# Side-chain swaps in a minibinder against an I36 peptidase inhibitor

The target is a peptidase inhibitor family I36 protein from Amycolatopsis xylanica, or possibly one domain of it.

Target sequence: MAGMAGTSNATEAQSAWSCDGDACIRVVPDGGATTFDMHGCNHKVCVNVTGNSSSYKTSGYYSGSNRFYGHVNVWGPGGMWVEGKDSAYPGVAGVGRGSGQTCAEGWEWTGSGYVSVGLPCQNL

Starting binder sequence: NNENGILLKQTVFADGDILISVRRFLMKDGRILYKIFVSVESRGIEMKAKSYTLERAKELTIMLNRKAFKDDPKLLKELIRHTEKLAKEALQ

Computed backbone of the complex, before any changes:
């Protein structure tokens, strides 16, 4: 009997699209199964990851309490890369697929350039 | 079927909870297909709508928003507002 190191398959295998022609909707698990439900912070930036390897969402945001101006970028497997806009409370998300590392990085504007204020990552 | 297509425009709001994206796909027969994707993480809901015109894909997306979030008028209003803005910006 070959190894049965597969993930728990119940909730992820049951998520299916309900379609009426060209318009589809589905309910995805919000955590508690083998789906991603990850959160981590590094300095003043936090990252959340939800979904699964077929469709994951990485969200990144500035989590500091100090006055801020800058942006957050996110990236991950499958060529996912989304650049956020500069704001006082930046946040950004991207959707991708595959396995590997997904990260957010925050960049604070100093008046003459950007400095990194955090780079949290999660492994998918 | 090109799984990812070309991303025309994307918006993220509500502290990263909500994502809306508009993608364009070139079909084998040369027609352009538009797809709008919506994810509302806090509700565990995803939506997709496609059409050969962006206006129709937007209309289908709004129909889905109304069906899925009729119990939350404030969220529904914000989703519709952002969907309409994004669809307009994706063609500009």
């Amino acid at each position: 009997m070959a190894g049965m190191a597969g993930t728990s398959n119940a909730t992820e295998a049951q998520s299916a699209w309900s379609c009426d022609g060209d318009a589809c909707i589905r309910v995805v698990p919000d955590g508690g199964a083998t789906t991603f439900d990850m959160h981590g912070c590094n300095h003043k930036v936090c990252v959340n990851v939800t979904g699964n390897s077929s469709s994951y969402k990485t969200s990144g945001y500035y989590s500091g309490s100090n006055r801020f101006y800058g942006h957050v970028n996110v990236w991950g497997p499958g060529g996912m890369w989304v650049e956020g806009k500069d704001s006082a409370y930046p946040g950004v998300a991207g959707v991708g697929r595959g396995s590997g590392q997904t990260c957010a990085e925050g960049w604070e504007w100093t008046g003459s350039g950007y400095v990194s204020v955090g780079l949290p990552c999660q492994n998918l | 079927n090109n799984e990812n297509g070309i991303l025309l425009k994307q918006t993220v709001f509500a502290d990263g909870d909500i994502l809306i994206s508009v993608r364009r796909f070139l079909m084998k027969d040369g027609r352009i297909l538009y797809k709008i994707f919506v994810s509302v993480e806090s509700r565990g809901i995803e939506m997709k709508a496609k059409s050969y015109t962006l206006e129709r894909a937007k209309e289908l997306t709004i129909m889905l928003n109304r069906k899925a979030f009729k119990d939350d008028p404030k969220l529904l209003k914000e989703l519709i507002r952002h969907t309409e803005k994004l669809a307009k910006e994706a063609l500009q």

Every structure and binding effect we discuss is predicted by computation, and none has been measured.

1. With p.Glu41Asp/p.Glu46Ile, the binder is predicted to hold the target less tightly than the starting design, which stays our reference, the best design so far. There, binder loop residue Glu41 rests against target Thr50, while Glu46, on binder strand 4, lies against target Trp17 and Val28 and forms a salt bridge with target Arg26. Aspartate shortens the first side chain and isoleucine removes the charge of the second. Either could matter, and the mutant cannot be placed reliably.

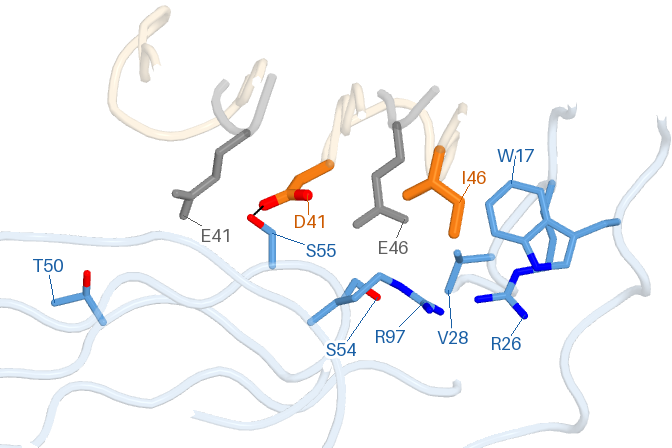
Here is p.Glu41Asp/p.Glu46Ile near target Trp17, Arg26, Val28 and Thr50, with old side chains gray, new ones orange and target residues blue. These views use one predicted model apiece and draw its polar contacts as dashes; the discussion ignores those that don't recur across predictions.

2. The p.Ala49Arg/p.Leu64Tyr mutant performs worse than the reference in the prediction and is dropped. In the reference, Ala49 on strand 4 grazes target Asp22 and Ala23, and Leu64 on the helix sits against target Ala23 and Cys24. Both replacements are larger and more polar, so they may crowd this patch, though we have no dependable pose to check.

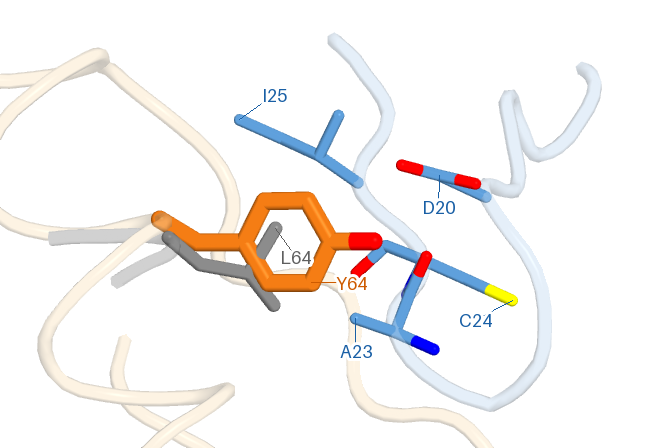
The p.Leu64Tyr swap is overlaid on the earlier pose, beside target Asp20, Ala23, Cys24 and Ile25.

3. After p.Val12Ser/p.Gly16Pro, the modelled complex is about as strong as before, and the reference stands. Binder position 12, on strand 1, has no lasting target contact as valine or serine, and proline loses the faint touch of loop residue Gly16 on target Lys57. The pose shifts, but neither position seems to contribute much.

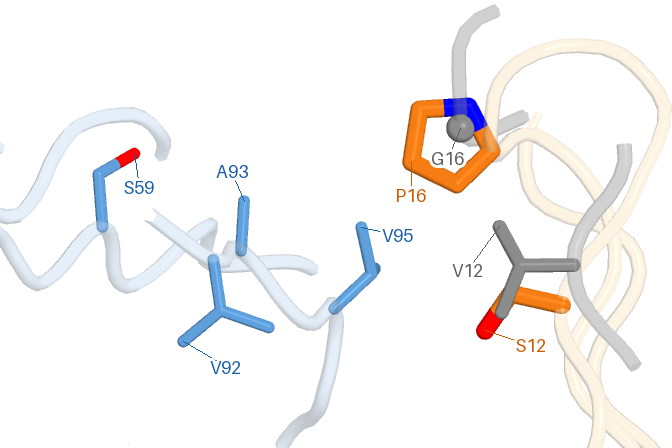
We see p.Val12Ser/p.Gly16Pro with target Ser59, Val92, Ala93 and Val95.

4. For predicted binding, p.Val12Ile/p.Leu64Phe is beneficial, and this mutant becomes the reference. The binder adopts a different pose, in which Ile12 just reaches target Thr35. Where Leu64 met target Ala23 and Cys24, Phe64 also covers target Asp20 and Ile25. A broad, nonpolar ring plausibly suits this largely hydrophobic stretch of strand, but we cannot separate its effect from that of Ile12 or the new pose.

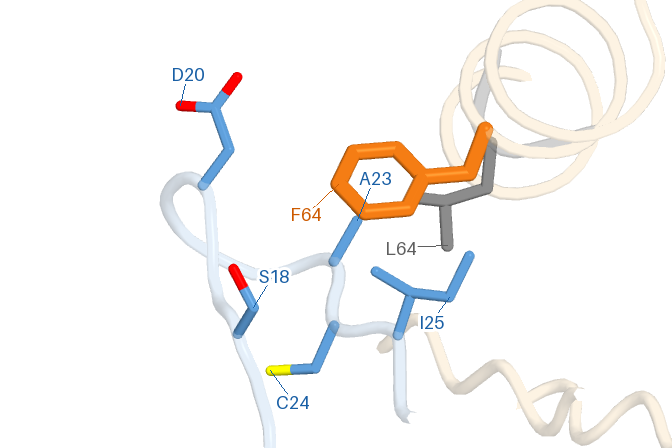
For p.Leu64Phe, the old binder is overlaid on the new pose, near target Asp20, Ala23, Cys24 and Ile25.

5. The pair p.Arg23Glu/p.Glu46Gln is expected to make binding far worse, so we keep the reference. Binder Arg23, on strand 2, forms a salt bridge with target Asp37 and hydrogen bonds to target Asn48 and the Met38 backbone. Binder Glu46 pairs with target Arg26 and, in this pose, hydrogen bonds to target Thr34. No reliable pose emerges for the mutant, probably because Glu23 would face a like charge and neutral Gln46 cannot keep a salt bridge.

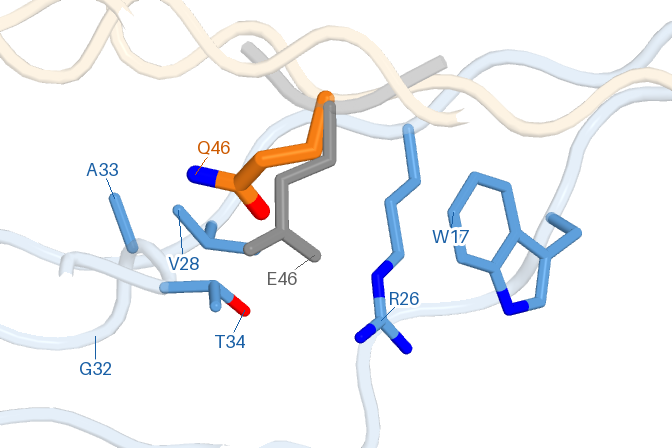
The p.Glu46Gln swap is set on the earlier pose, among target Trp17, Arg26, Val28 and Thr34.

6. For p.Leu19Met/p.Ala49Val, we compute much weaker binding, and neither swap is kept. Binder Leu19, on strand 2, leans on target Phe36 and Asp37, and binder Ala49 now fits against target Ala23. Methionine is more flexible than leucine, and branched valine may need more room than position 49 offers. Without a trustworthy pose, both explanations remain guesses.

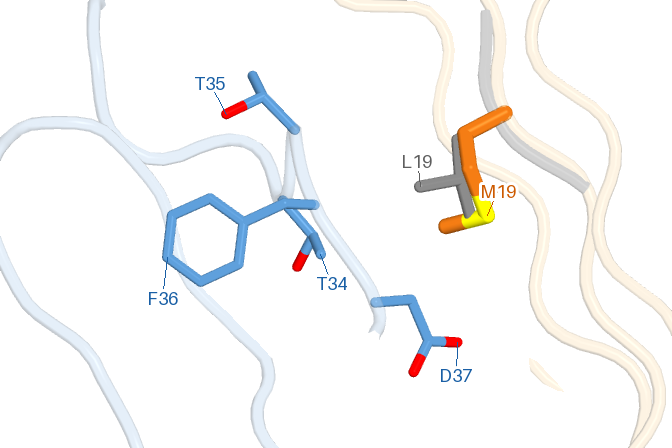
Superimposed on the earlier pose, p.Leu19Met appears beside target Thr35, Phe36 and Asp37.

7. With p.Ile6Leu/p.Ser39Asp, the modelled binder appears to bind far less tightly, leaving the reference unchanged. Binder Ile6, on strand 1, only brushes target His39 and Tyr61, whereas binder Ser39, on strand 3, nestles against target Thr34 and hydrogen bonds to its backbone. Aspartate would put a charge in close quarters and cannot donate a hydrogen bond as serine can. That seems the likelier cause, although the mutant's placement is uncertain.

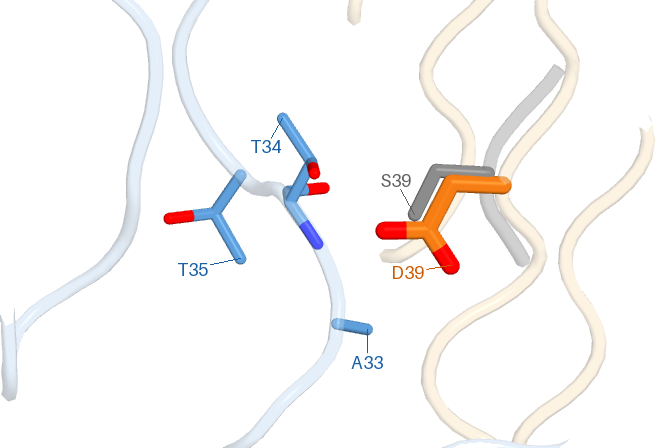
The p.Ser39Asp swap is drawn on the earlier pose with target Ala33, Thr34 and Thr35.

8. The p.Ala49Ser/p.Met63Lys mutant is predicted to perform far worse than the reference and is set aside. Serine adds a hydroxyl where binder Ala49 meets target Ala23, and lysine adds a charge at a helix position with no persistent target contact. Losing methionine might disturb the binder's own packing, but the mutant has no convincing pose, and the contacts do not explain so large a loss.

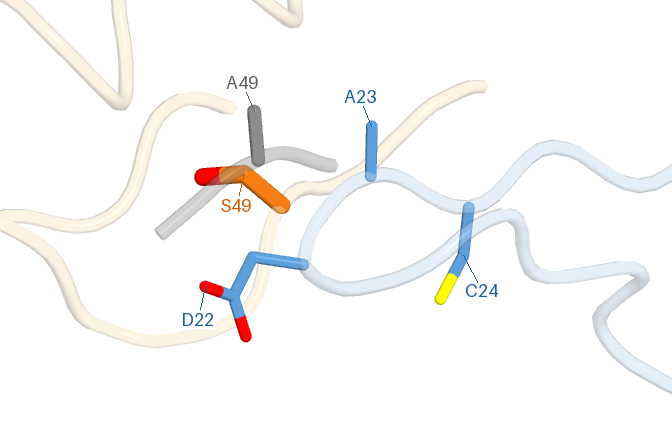
On the earlier pose, we see p.Ala49Ser beside target Asp22, Ala23 and Cys24.

9. Owing to p.Gln10Phe/p.Leu60Asn, the computed complex weakens greatly, and the reference stays. Binder Gln10, on strand 1, hydrogen bonds to the backbone of target Asp37, which a phenylalanine side chain cannot do. Binder Leu60, on the helix, rests against target Asp22, and asparagine offers less nonpolar surface there. Either loss could explain why the mutant finds no clear pose.

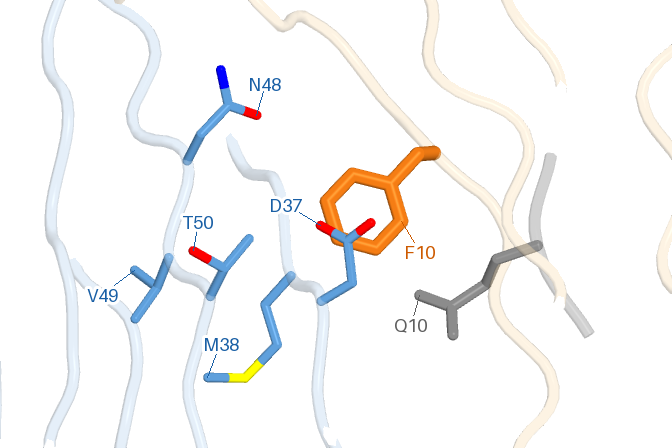
The p.Gln10Phe swap is overlaid on the earlier pose, near target Asp37, Met38 and Asn48.

10. For modelled binding, p.Lys28Arg/p.Lys58Met is helpful, and both swaps enter the reference. Neither lysine had a stable target contact. Arg28, in a binder loop, now lightly touches target Tyr89, perhaps because its flat guanidinium group suits an aromatic ring, while Met58 on the helix stays off the target. Elsewhere, binder Glu3 gains a salt bridge with target Lys57, so the benefit may be partly indirect.

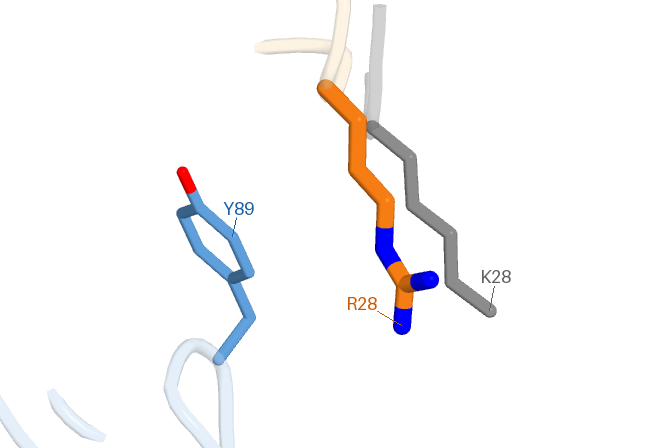
Here p.Lys28Arg is shown with target Tyr89.

11. Together, p.Ala49Ser/p.Phe64Leu make predicted binding far worse, and we discard the mutant. Ser49 only skims target Asp22 and Ala23, where alanine sat snugly on the latter, and Leu64 keeps just target Ala23 from the ring's former patch. The pose shifts, and binder Leu60 picks up target Ala23. Meanwhile binder Glu3, Asn4 and Gly5 lose their respective links to target Lys57, Tyr61 and Asn48, suggesting that the damage spreads across the interface.

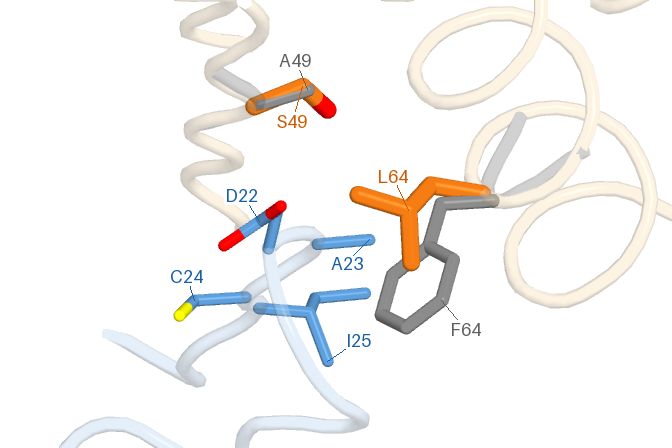
For p.Ala49Ser/p.Phe64Leu, the old binder is set on the new pose, beside target Asp22, Ala23, Cys24 and Ile25.

12. The calculation for p.Glu3Asp/p.Glu46Ala gives much weaker binding, so the reference holds. From the binder's N-terminal loop, Glu3 reaches target Lys57 and Ser59, and aspartate may fall short of them. Alanine at binder position 46 can neither pair with the charge of target Arg26 nor make side-chain hydrogen bonds to target Thr34, and it offers little to target Trp17 and Val28. These losses are inferred, since no reliable pose is found.

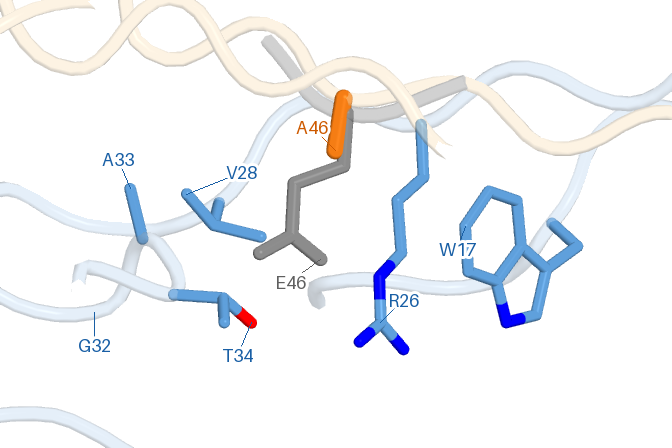
The p.Glu46Ala swap appears on the earlier pose with target Trp17, Arg26, Val28 and Thr34.

13. With p.Ile62Phe/p.Met63Lys, the binder is expected to bind less tightly, and neither swap is retained. Helix position 62 has no regular target contact before or after. Lys63, unlike methionine, forms a salt bridge with target Asp20, but binder Lys67 loses its own bridge to that residue, and binder Arg23 loses its hydrogen bond to the target Met38 backbone. The new salt bridge thus seems merely to replace an existing one.

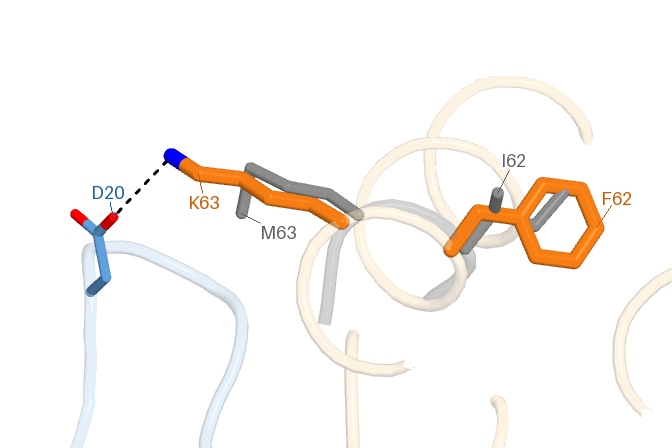
We see p.Ile62Phe/p.Met63Lys with target Asp20.

14. The p.Ala14Gly/p.Phe64Leu mutant performs about on par with the reference in the prediction and does not replace it. Binder loop position 14 makes no lasting contact either way. Leu64 holds target Ala23 and Cys24 but gives up target Asp20 and Ile25. Binder Leu60 takes over from Ala49 against target Ala23, and binder Lys67 loses its salt bridge. Notice that the ring, for all its wider coverage, is dispensable in this combination.

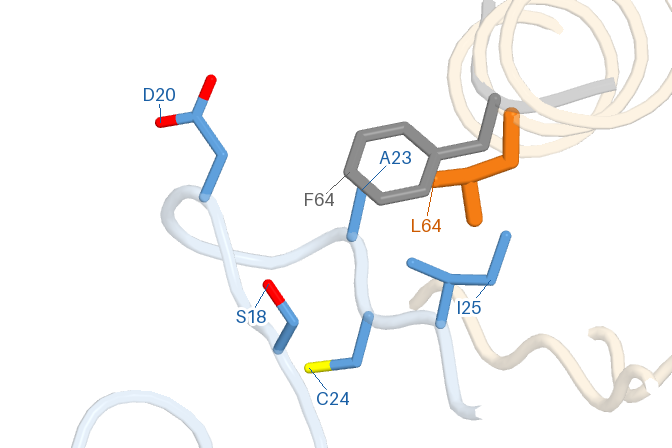
The p.Phe64Leu swap is shown with target Asp20, Ala23, Cys24 and Ile25.

15. For computed binding, p.Glu3Arg/p.Phe64Leu is very harmful, and the reference remains. The changes around binder Leu64 match those in the previous mutant, which points us toward position 3. Glu3 had a salt bridge with target Lys57, a hydrogen bond to target Ser59 and another from its backbone to target Asn48, whereas Arg3 keeps no stable contact. Repulsion between arginine and the target's lysine is a reasonable inference.

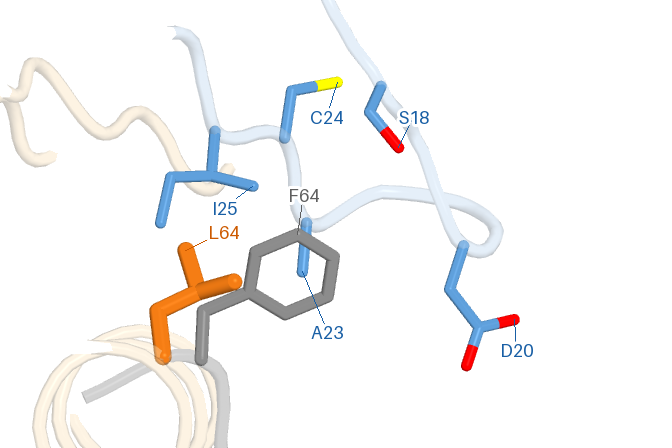
Here p.Phe64Leu appears near target Ser18, Asp20, Ala23, Cys24 and Ile25.

16. The pair p.Glu46Arg/p.Leu60Tyr is predicted to make binding far worse and is not carried forward. Arginine puts a positive charge where binder Glu46 paired with target Arg26, and tyrosine puts a bulky ring where binder Leu60 met target Asp22. Repulsion and crowding are both plausible, but the mutant's pose is too uncertain to tell.

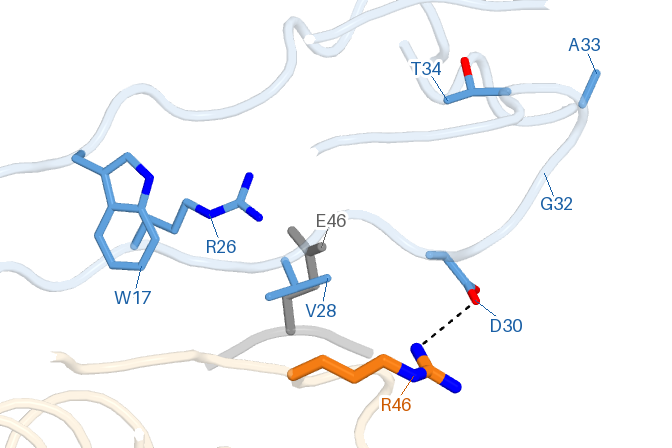
The p.Glu46Arg swap is drawn among target Trp17, Arg26, Val28 and Thr34.

17. For p.Arg23Lys/p.Lys48Ala, we compute much weaker binding and stay with the reference. Lysine preserves the charge of binder Arg23 but lacks the branched head that links target Asp37, Met38 and Asn48. Binder Lys48, on strand 4, lies along target Trp17 and pairs backbones with target Cys24. Alanine could keep that backbone bond but would probably lose the side-chain packing. No dependable pose shows which loss matters more.

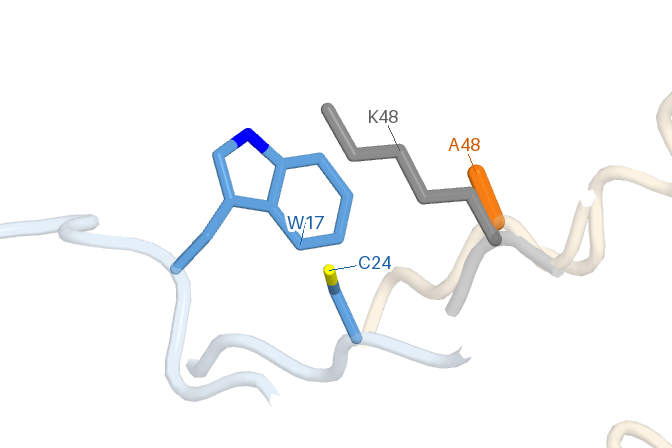
Overlaid on the earlier pose, p.Lys48Ala is shown with target Trp17 and Cys24.

18. With p.Ser39Tyr/p.Glu41Tyr, the modelled binder appears to bind far less tightly, so both swaps are dropped. In the reference, Ser39 sits close against target Thr34, and Glu41 lies on target Ala33 and Thr35. The mutant cannot be placed with confidence. Large rings probably do not fit so near this target segment, and the serine's hydrogen bond would likely go too.

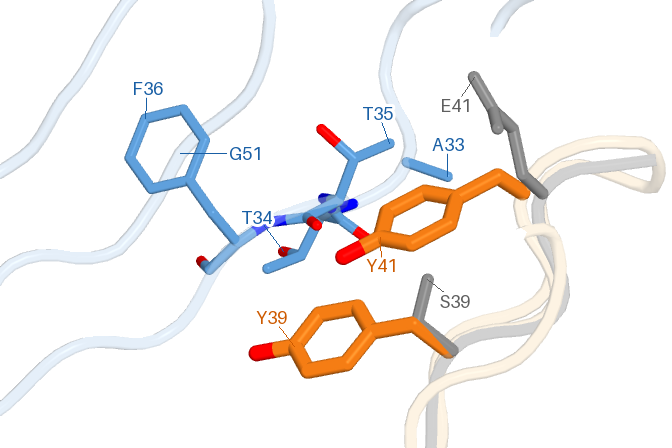
We see p.Ser39Tyr/p.Glu41Tyr on the earlier pose, with target Ala33, Thr34, Thr35 and Phe36.

19. The p.Glu41Ala/p.Ala49Ser mutant is predicted to outperform the reference and takes its place. Binder Ala41 only grazes target Ala33 and Thr35, where glutamate made fuller contact, and Ser49 trades a close fit on target Ala23 for a light touch on it and target Asp22. These lighter contacts do not explain the gain. Removing a charge from beside uncharged target residues may help, and Ser49, seen earlier in poorly performing mutants, is evidently acceptable in this company.

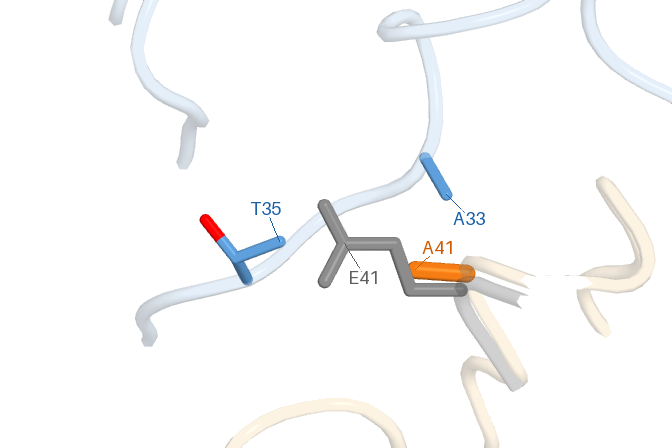
The p.Glu41Ala swap appears beside target Ala33 and Thr35.

This last mutant is the best design overall and is predicted to bind far better than the start. It carries p.Val12Ile/p.Lys28Arg/p.Glu41Ala/p.Ala49Ser/p.Lys58Met/p.Leu64Phe, and its interface is modelled with confidence.

Final binder sequence: NNENGILLKQTIFADGDILISVRRFLMRDGRILYKIFVSVASRGIEMKSKSYTLERAMELTIMFNRKAFKDDPKLLKELIRHTEKLAKEALQ

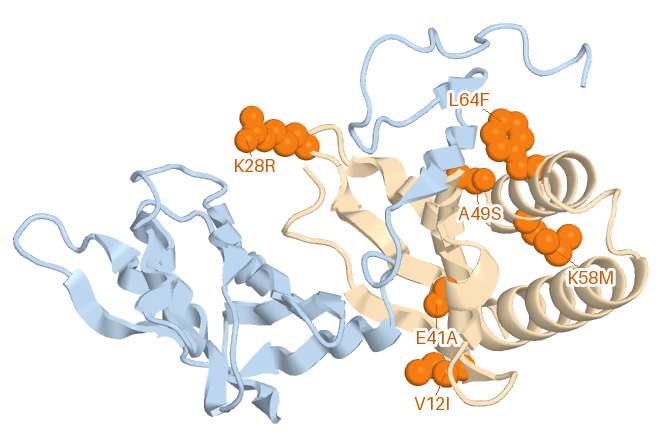
The whole final complex has the target in pale blue and the binder in pale orange, with side chains that differ from the start as orange spheres.

So what does this target want? The predictions favor a binder strand that pairs with the target's backbone, joining binder Gly44, Glu46, Lys48 and Lys50 to target Val28, Arg26, Cys24 and Asp22, respectively. Along that strand, they favor glutamate at 46 for target Arg26 and Thr34, a long side chain at 48 against target Trp17, and a small one at 49. On the binder's helix, Leu60 and a hydrophobic residue at 64 cover the neighboring patch, while Lys67 pairs with target Asp20. Phenylalanine at 64 reaches more of the patch, although leucine can serve.

Across the rest of the binder, the favored design keeps Arg23, Gln10 and Leu19 around target Asp37, small residues at 39 and 41 beside target Ala33 to Thr35, and Arg28 on target Tyr89. It also keeps Glu3, whose backbone bond to target Asn48 persists in the final model although its salt bridge does not.

Because the swaps come in pairs, each single-position preference is an inference. With that caution, the predictions argue against reversing the charge at binder positions 3, 23 or 46, giving up glutamate at 46, adding bulk at 39, 41 or 49 beyond a small residue, and placing a lysine at 63 to compete for target Asp20.